Minibinder design against an ArsR-family transcriptional regulator

The target is an ArsR-family transcriptional regulator containing an HTH domain, from Methanohalarchaeum thermophilum.

Target sequence: MDSSDDIGLVRKIGNKYNIEILSEIQDRKTVGKVTESLDIPIATCYRRFDELKEIGLVEEVGRTLSEKGGDVKLYRSKVSQIKINLNNDDIEIELEENKKEEKDHLAELWDDLK

Starting binder sequence: SPMSIARYYYNKVVAMAEDPGVDYEDLLATLKLMLKAINNALSKVKDPEDRKWALEIKEQVLKGQAKIKELIEEERNQ

The two are predicted to dock like this:
């Protein structure tokens, strides 16, 4: 793994809102829902999603209907954990895959009903 | 699209099930609509990942319907 590429990745992840967006879309969501939840400017949110897709941390995972009836894209974080190792003259980044599945979420909801 | 409709009902059911004040009859009715949307998607969609999702979610919808019916019956028998 190239150390200079890792530093560049860390800096992009550190751009305003990127970590909050990744945390927000551990479950799949639309850009509109994320904008609403995080109260961030819509144009900024699209730019951050484009950046996160470009660096490989966010993926389009399907479509849904908006409340207004249009087809909109669903996005999900590809990673559940980001580790930054601070070694002497090296920085390493480690990414853990996001394995959360929607079928398991439903199973938990059914178990919680009284 | 058929998958978009199925996913809309997924999000709606999750939101309803997370609401402590949810009406179980309303949730069951929504699950029935969701099942219709999933079956329609399965009849039309060829993408393997979409089909995998739809089949896995269908299994959970059926389990949810059974659980909700049981809870409704318990409320009637009080």
């Amino acid at each position: 793994m190239d150390s200079s590429d890792d530093i560049g990745l860390v800096r992009k992840i550190g751009n305003k809102y990127n970590i909050e967006i990744l945390s927000e879309i551990q479950d799949r969501k639309t850009v509109g829902k994320v904008t609403e939840s995080l109260d961030i400017p819509i144009a900024t949110c699209y730019r951050r999603f484009d950046e996160l897709k470009e660096i490989g941390l966010v993926e389009e995972v399907g479509r849904t209907l908006s409340e207004k009836g249009g087809d909109v894209k669903l996005y999900r974080s590809k990673v559940s954990q980001i580790k930054i190792n601070l070694n002497n003259d090296d920085i390493e980044i480690e990414l853990e895959e996001n394995k959360k599945e929607e079928k398991d979420h439903l199973a938990e909801l059914w178990d919680d009903l009284k | 699209s058929p998958m978009s409709i199925a996913r809309y009902y997924y999000n709606k059911v999750v939101a309803m099930a997370e609401d402590p004040g949810v009406d179980y009859e309303d949730l069951l009715a929504t699950l029935k609509l969701m099942l219709k949307a999933i079956n329609n998607a399965l009849s039309k969609v060829k993408d393997p990942e979409d089909r995998k999702w739809a089949l896995e979610i269908k299994e959970q919808v059926l389990k949810g319907q059974a659980k909700i019916k049981e809870l409704i019956e318990e409320e009637r028998n009080q």

All structures and binding effects described here are computed, not measured.

Step 1. Q: Binder L71, in helix 3, packs against target L113 and K114. What does L71→K do?
A: It is predicted to be harmless, and the starting design remains the parent. Lysine keeps both contacts, probably because its long carbon stem can stand in for leucine.

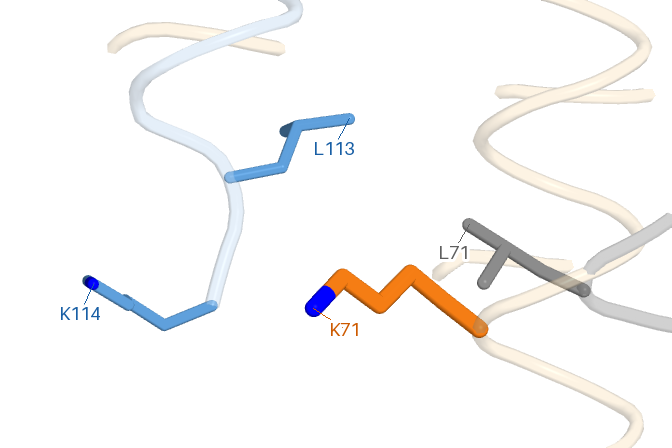
L71→K beside target L113 and K114, with the old side chain gray, the new one orange and target residues blue. Only one of the repeated predictions is pictured each time, with dashes for its possible hydrogen bonds; a bond that most other predictions lack is treated as absent in the text.

Step 2. Q: Binder V13, in helix 1, only grazes target L106 and W110. Does V13→A matter?
A: Predicted binding is about the same, so the parent stays. Alanine makes no lasting target contact, which suggests that valine's light touch adds little.

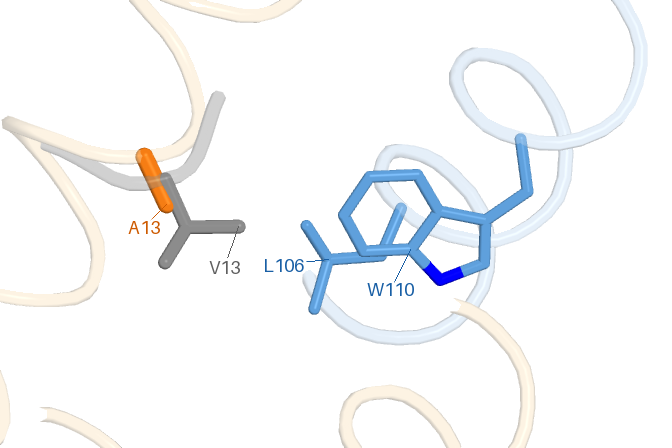
V13→A near target L106 and W110.

Step 3. Q: Binder V14 (helix 1) rests on target H105 and L109. Binder Q60 (helix 3) lies against target K103, L106 and A107, with a backbone hydrogen bond to W110. How do V14→K and Q60→R fare together?
A: The variant is predicted to bind far worse and is dropped. It has no reliable modelled pose. Both mutations bring charge to a largely nonpolar helix face, a plausible cause, though either could be responsible.

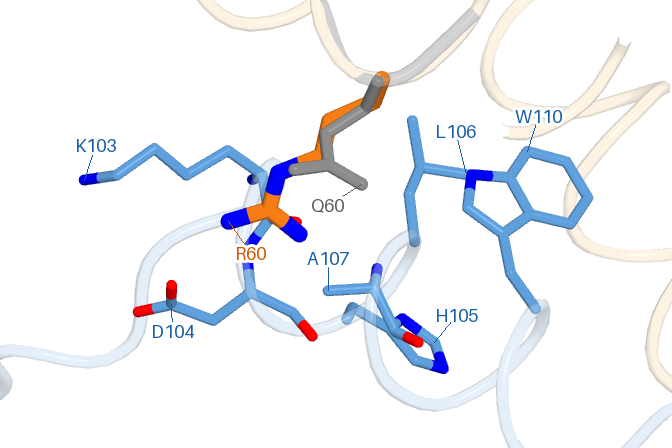
Q60→R, overlaid on the parent's pose, near target K103, L106, A107 and W110.

Step 4. Q: Binder I68, in helix 3, packs against target L113. What follows from I68→T?
A: The mutation is predicted to be harmless but is not kept. Threonine hardly reaches L113. Binder L27 now packs there and binder Q60 gains a hydrogen bond to target W110, which may compensate.

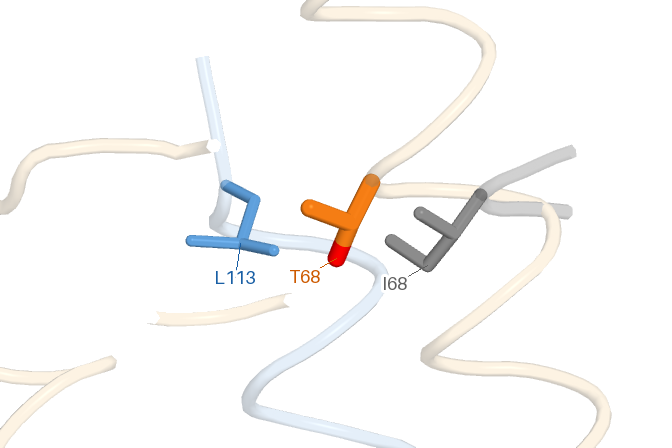
I68→T beside target L113.

Step 5. Q: In binder helix 1, I5 brushes target L65, and Y10 lies on target E102 and L106. What about I5→N with Y10→P?
A: The pair is predicted to be very harmful, and the parent stands. No dependable pose emerges. Proline lacks the backbone NH that a helix needs and may distort helix 1, although the loss of isoleucine could also contribute.

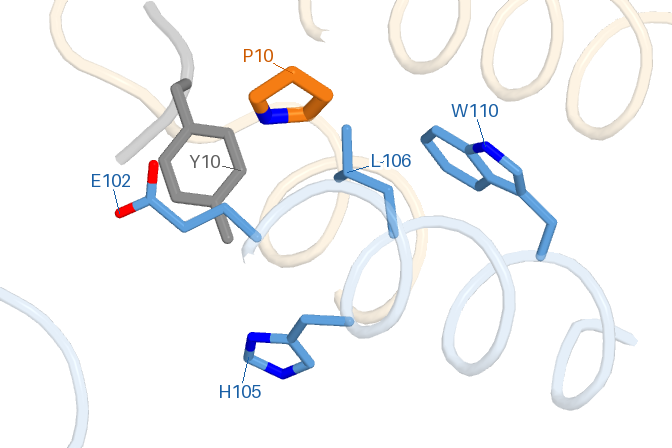
Y10→P, overlaid on the parent's pose, near target E102, H105 and L106.

Step 6. Q: Binder A17 (helix 1) sits against target L109, and binder G64 (helix 3) just reaches target W110. What happens with A17→F and G64→L?
A: Predicted binding is far worse, so both are discarded. The model cannot place this binder with confidence. These small residues may leave room for the target helix, which larger side chains would crowd.

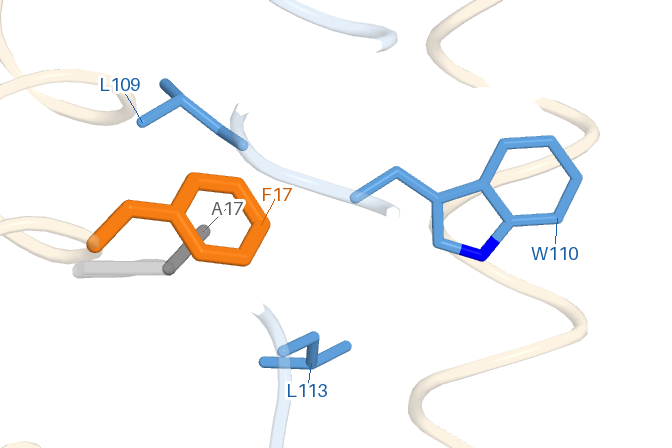
A17→F near target L109, W110 and L113.

Step 7. Q: Binder M3 (helix 1) grazes target R63, while binder Q60 meets target K103, L106, A107 and W110. What is the effect of M3→Y with Q60→D?
A: This variant is predicted to bind worse and is set aside. Its pose is uncertain. A short, charged aspartate may cover the nonpolar patch poorly, but its effect cannot be separated from the tyrosine's.

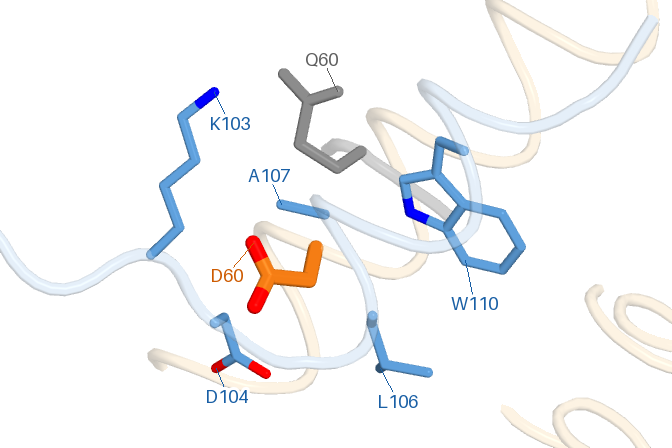
Q60→D near target K103, L106, A107 and W110.

Step 8. Q: Binder Y10 packs on target E102 and L106. Binder K67 (helix 3) hydrogen-bonds to the backbone of target W110 and touches L113. How do Y10→F and K67→P compare with the parent?
A: Together they are predicted to be harmless, and the parent is unchanged. F10 preserves the packing, so the hydroxyl seems dispensable. P67 loses steady contact with the target, perhaps offset by a new salt bridge from binder E56 to target K103.

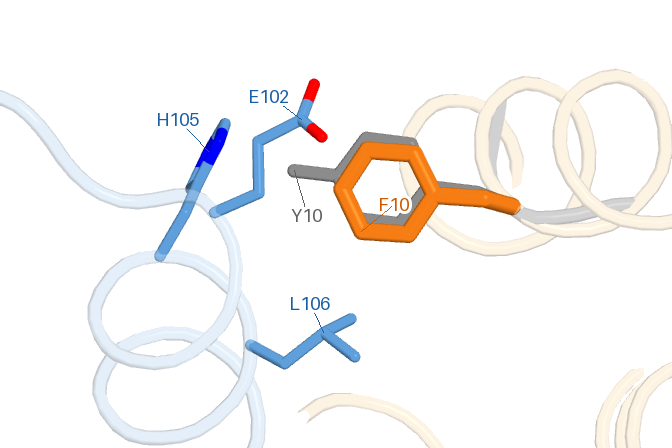
Y10→F beside target E102, H105 and L106.

Step 9. Q: Binder E18 (helix 1) lightly touches target H105 and L109, and binder I57 (helix 3) packs against target E102, K103 and L106. What do E18→H and I57→G do?
A: The combination is predicted to be harmful and is rejected. No trustworthy pose is found. Glycine removes a packing side chain and tends to weaken helices, making it the likelier, though unproven, cause.

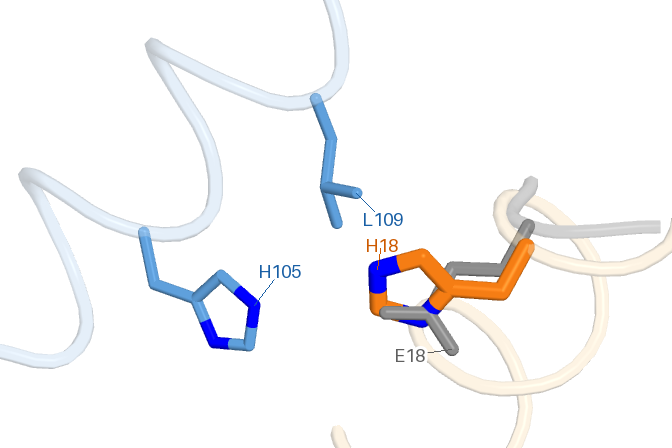
E18→H near target H105 and L109.

Step 10. Q: Binder Q60 lies along target K103, L106 and A107, with a backbone hydrogen bond to W110. What does Q60→M do alone?
A: It is predicted to be harmless and is not adopted. Methionine retains these contacts, and binder V13 now packs on target W110. A flexible, uncharged chain about as long as glutamine appears sufficient.

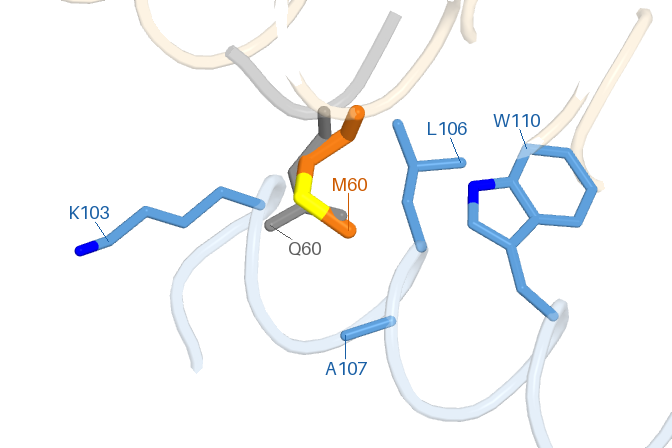
Q60→M beside target K103, L106, A107 and W110.

Step 11. Q: In binder helix 1, Y8 makes a backbone hydrogen bond to target T64, a strand residue that binder N11 only skims. What comes of Y8→W with N11→T?
A: The variant is predicted to bind better and becomes the parent. W8 keeps the bond and adds packing on target L65, while T11 has no steady contact. Binder R7 also settles against target R28, and binder Y10 hydrogen-bonds to target H105. The larger ring may explain the gain, though neither mutation is tested alone.

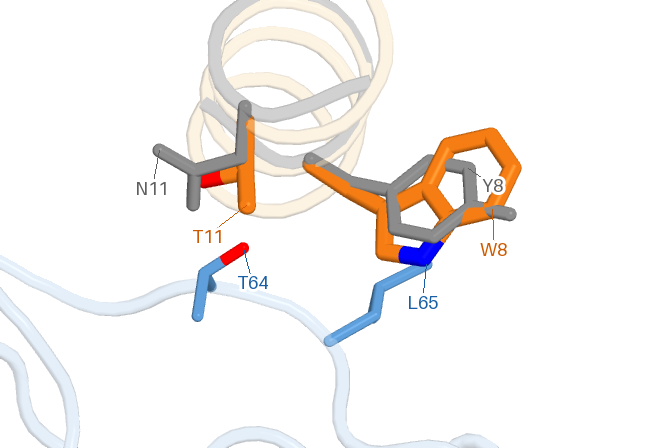
Y8→W and N11→T beside target T64 and L65.

Step 12. Q: Binder R7 packs against target R28 despite their like charges, and binder A15 has no steady contact. Both lie in helix 1. How do R7→K and A15→L fare?
A: They are predicted to be harmful together, so the step 11 parent stays. L15 reaches target K33, but K7 loses the packing while remaining near R28's positive charge. Binder Y10 loses its bond to target H105, and binder Y24 its packing on target K114. Lysine may keep the repulsion without the benefit of arginine's flat head group.

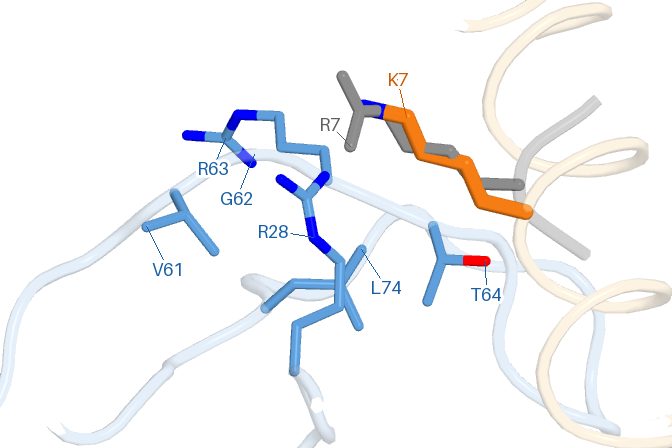
R7→K near target R28, R63, T64 and L74.

Step 13. Q: Binder Y24, in helix 2, packs on target K114 and hydrogen-bonds to its backbone. Does Y24→F change anything?
A: The prediction is essentially unchanged, as is the parent. The ring still packs on K114, so the lost hydrogen bond seems to count for little.

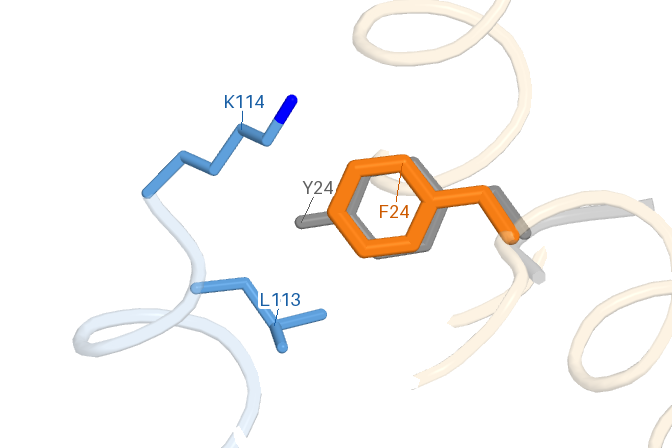
Y24→F beside target L113 and K114.

Step 14. Q: Binder S4 (helix 1) touches target T64 and L65 and hydrogen-bonds to D71. Binder W8 packs on target L65, with a backbone bond to T64. What about S4→I with W8→F?
A: This pair is predicted to bind worse and is not kept. I4 packs on target R63, T64 and L65 but cannot bond to D71, while F8 keeps W8's contacts with a smaller ring. Binder R7's packing on target R28 and binder Y10's bond to target H105 disappear. Either mutation might shift helix 1 unfavorably.

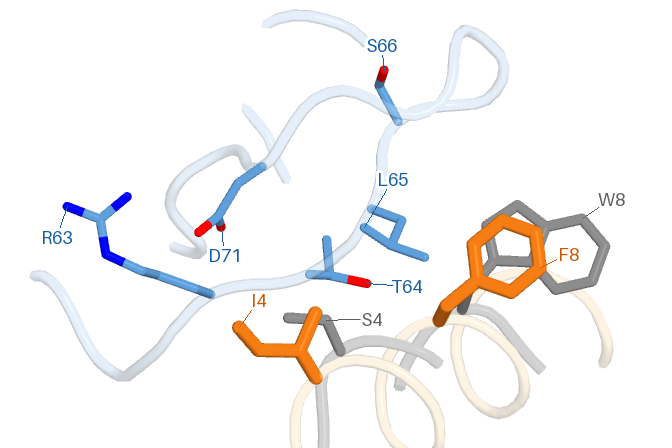
S4→I and W8→F near target R63, T64, L65 and D71.

Step 15. Q: Binder L71 still packs against target L113 and K114. What does L71→K do in the current parent?
A: It is again predicted to be harmless and is left out. K71 keeps the packing and bonds to the backbone of target K114, while binder K67 loses its bond to target W110. The exchange may roughly balance.

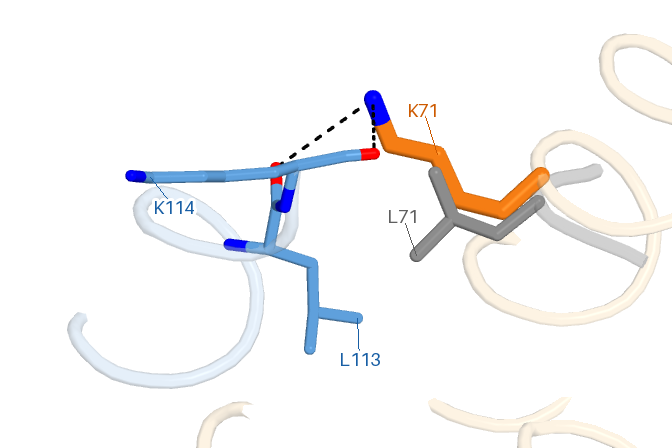
L71→K beside target L113 and K114.

Step 16. Q: Binder Q65, in helix 3, has no lasting contact with the target. What follows from Q65→M?
A: Predicted binding hardly moves, and the parent stays. Methionine makes no steady contact either. Binder R7 gains a bond to the backbone of target R63, with no evident benefit.

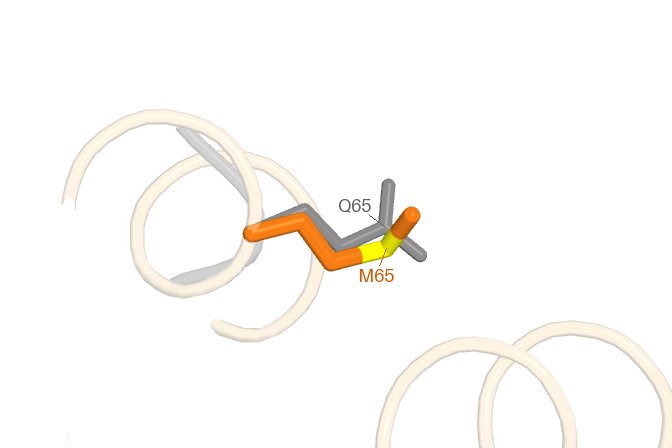
Q65→M, with no target residue close enough to be drawn.

Step 17. Q: Binder Y10 packs on target E102 and L106 and hydrogen-bonds to H105, while binder A15 has no steady contact. What do Y10→S and A15→L do?
A: The pair is predicted to be helpful and gives the new parent. S10 hydrogen-bonds to target E102, and L15 makes no steady contact. Binder R7 trades its packing on target R28 for a backbone hydrogen bond, binder T11 also bonds to R28, and binder S1 gains a bond to target D71. Removing the ring may let helix 1 reseat, but the credit cannot be divided. L15's presence here does make R7→K the likelier culprit in step 12.

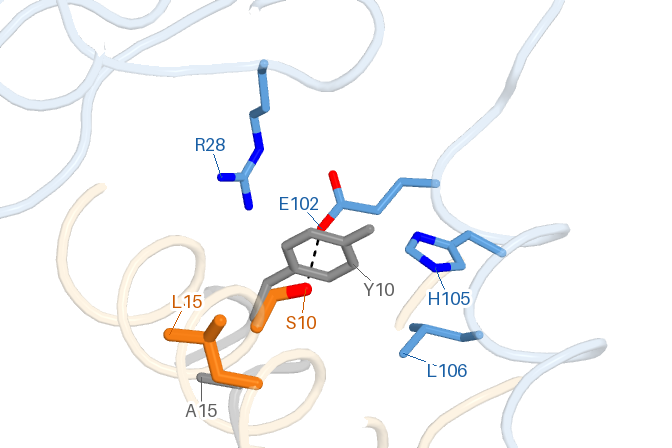
Y10→S and A15→L, with target R28, E102, H105 and L106.

Step 18. Q: Binder E18 now hydrogen-bonds to target H105. Binder Q60 packs on target K103, L106 and A107 and hydrogen-bonds to W110. How do E18→I and Q60→L fare?
A: They are predicted to be very harmful, so the step 17 parent remains. The variant has no convincing pose. Neither new side chain can hydrogen-bond, but methionine's tolerance at position 60 suggests that leucine's branched shape or the loss of E18 matters more than the loss of the amide.

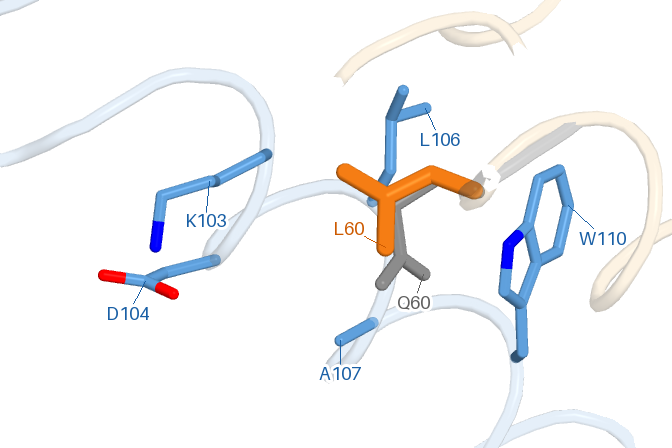
Q60→L, overlaid on the parent's pose, near target K103, L106, A107 and W110.

Step 19. Q: Binder T11 hydrogen-bonds to target R28. What does T11→N, which restores the starting residue, do?
A: It is predicted to bind better and is kept. N11 holds the R28 bond, adds one to the backbone of target R63, and packs on target T64 and L74. Binder R7 forms a salt bridge with target E102, binder S10 bonds to target R28, and binder W8 packs on target T64, while binder S1 and S4 lose contacts. The amide probably bridges loop and strand better than threonine can. This also suggests that W8 drove the gain in step 11, although the surroundings have since changed.

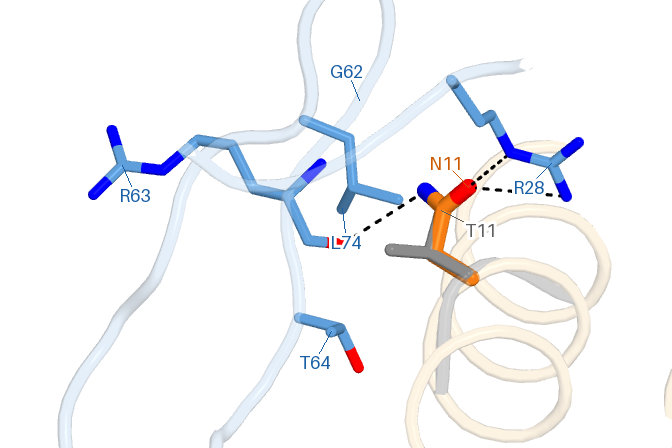
T11→N, with the old binder overlaid on the new pose, near target R28, R63, T64 and L74.

The best design is the step 19 variant, which carries Y8→W, Y10→S and A15→L. It has a confidently modelled interface and is predicted to bind far better than the start.

Final binder sequence: SPMSIARWYSNKVVLMAEDPGVDYEDLLATLKLMLKAINNALSKVKDPEDRKWALEIKEQVLKGQAKIKELIEEERNQ

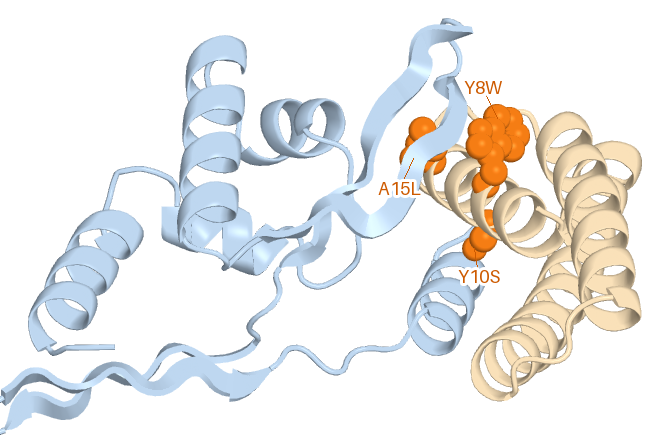
The final complex, with the target pale blue, the binder pale orange and side chains that differ from the start as orange spheres.

What does this target want from a binder? The predictions favor covering two surfaces. One is the target strand at R63 to L65, with nearby R28 and L74. Here they favor tryptophan at binder position 8, arginine at 7 and asparagine at 11. A small polar S10 works in combination with L15, which in the final model packs on target T30, T64 and L74. Position 11 has the clearest evidence, since it is changed alone.

The other surface is the target helix from E102 to W110. The predictions favor keeping nonpolar V14 and I57, small A17 and G64, polar E18, and glutamine or methionine at binder position 60. Binder positions 13, 24, 65, 67, 68 and 71 tolerate the substitutions tried, without predicted gain.

The predictions disfavor charge at binder positions 14 and 60, bulk at 17 and 64, proline at 10 and glycine at 57. They also disfavor E18→I with Q60→L, and S4→I with W8→F. All these warnings come from paired mutations, so no single one is established as the cause.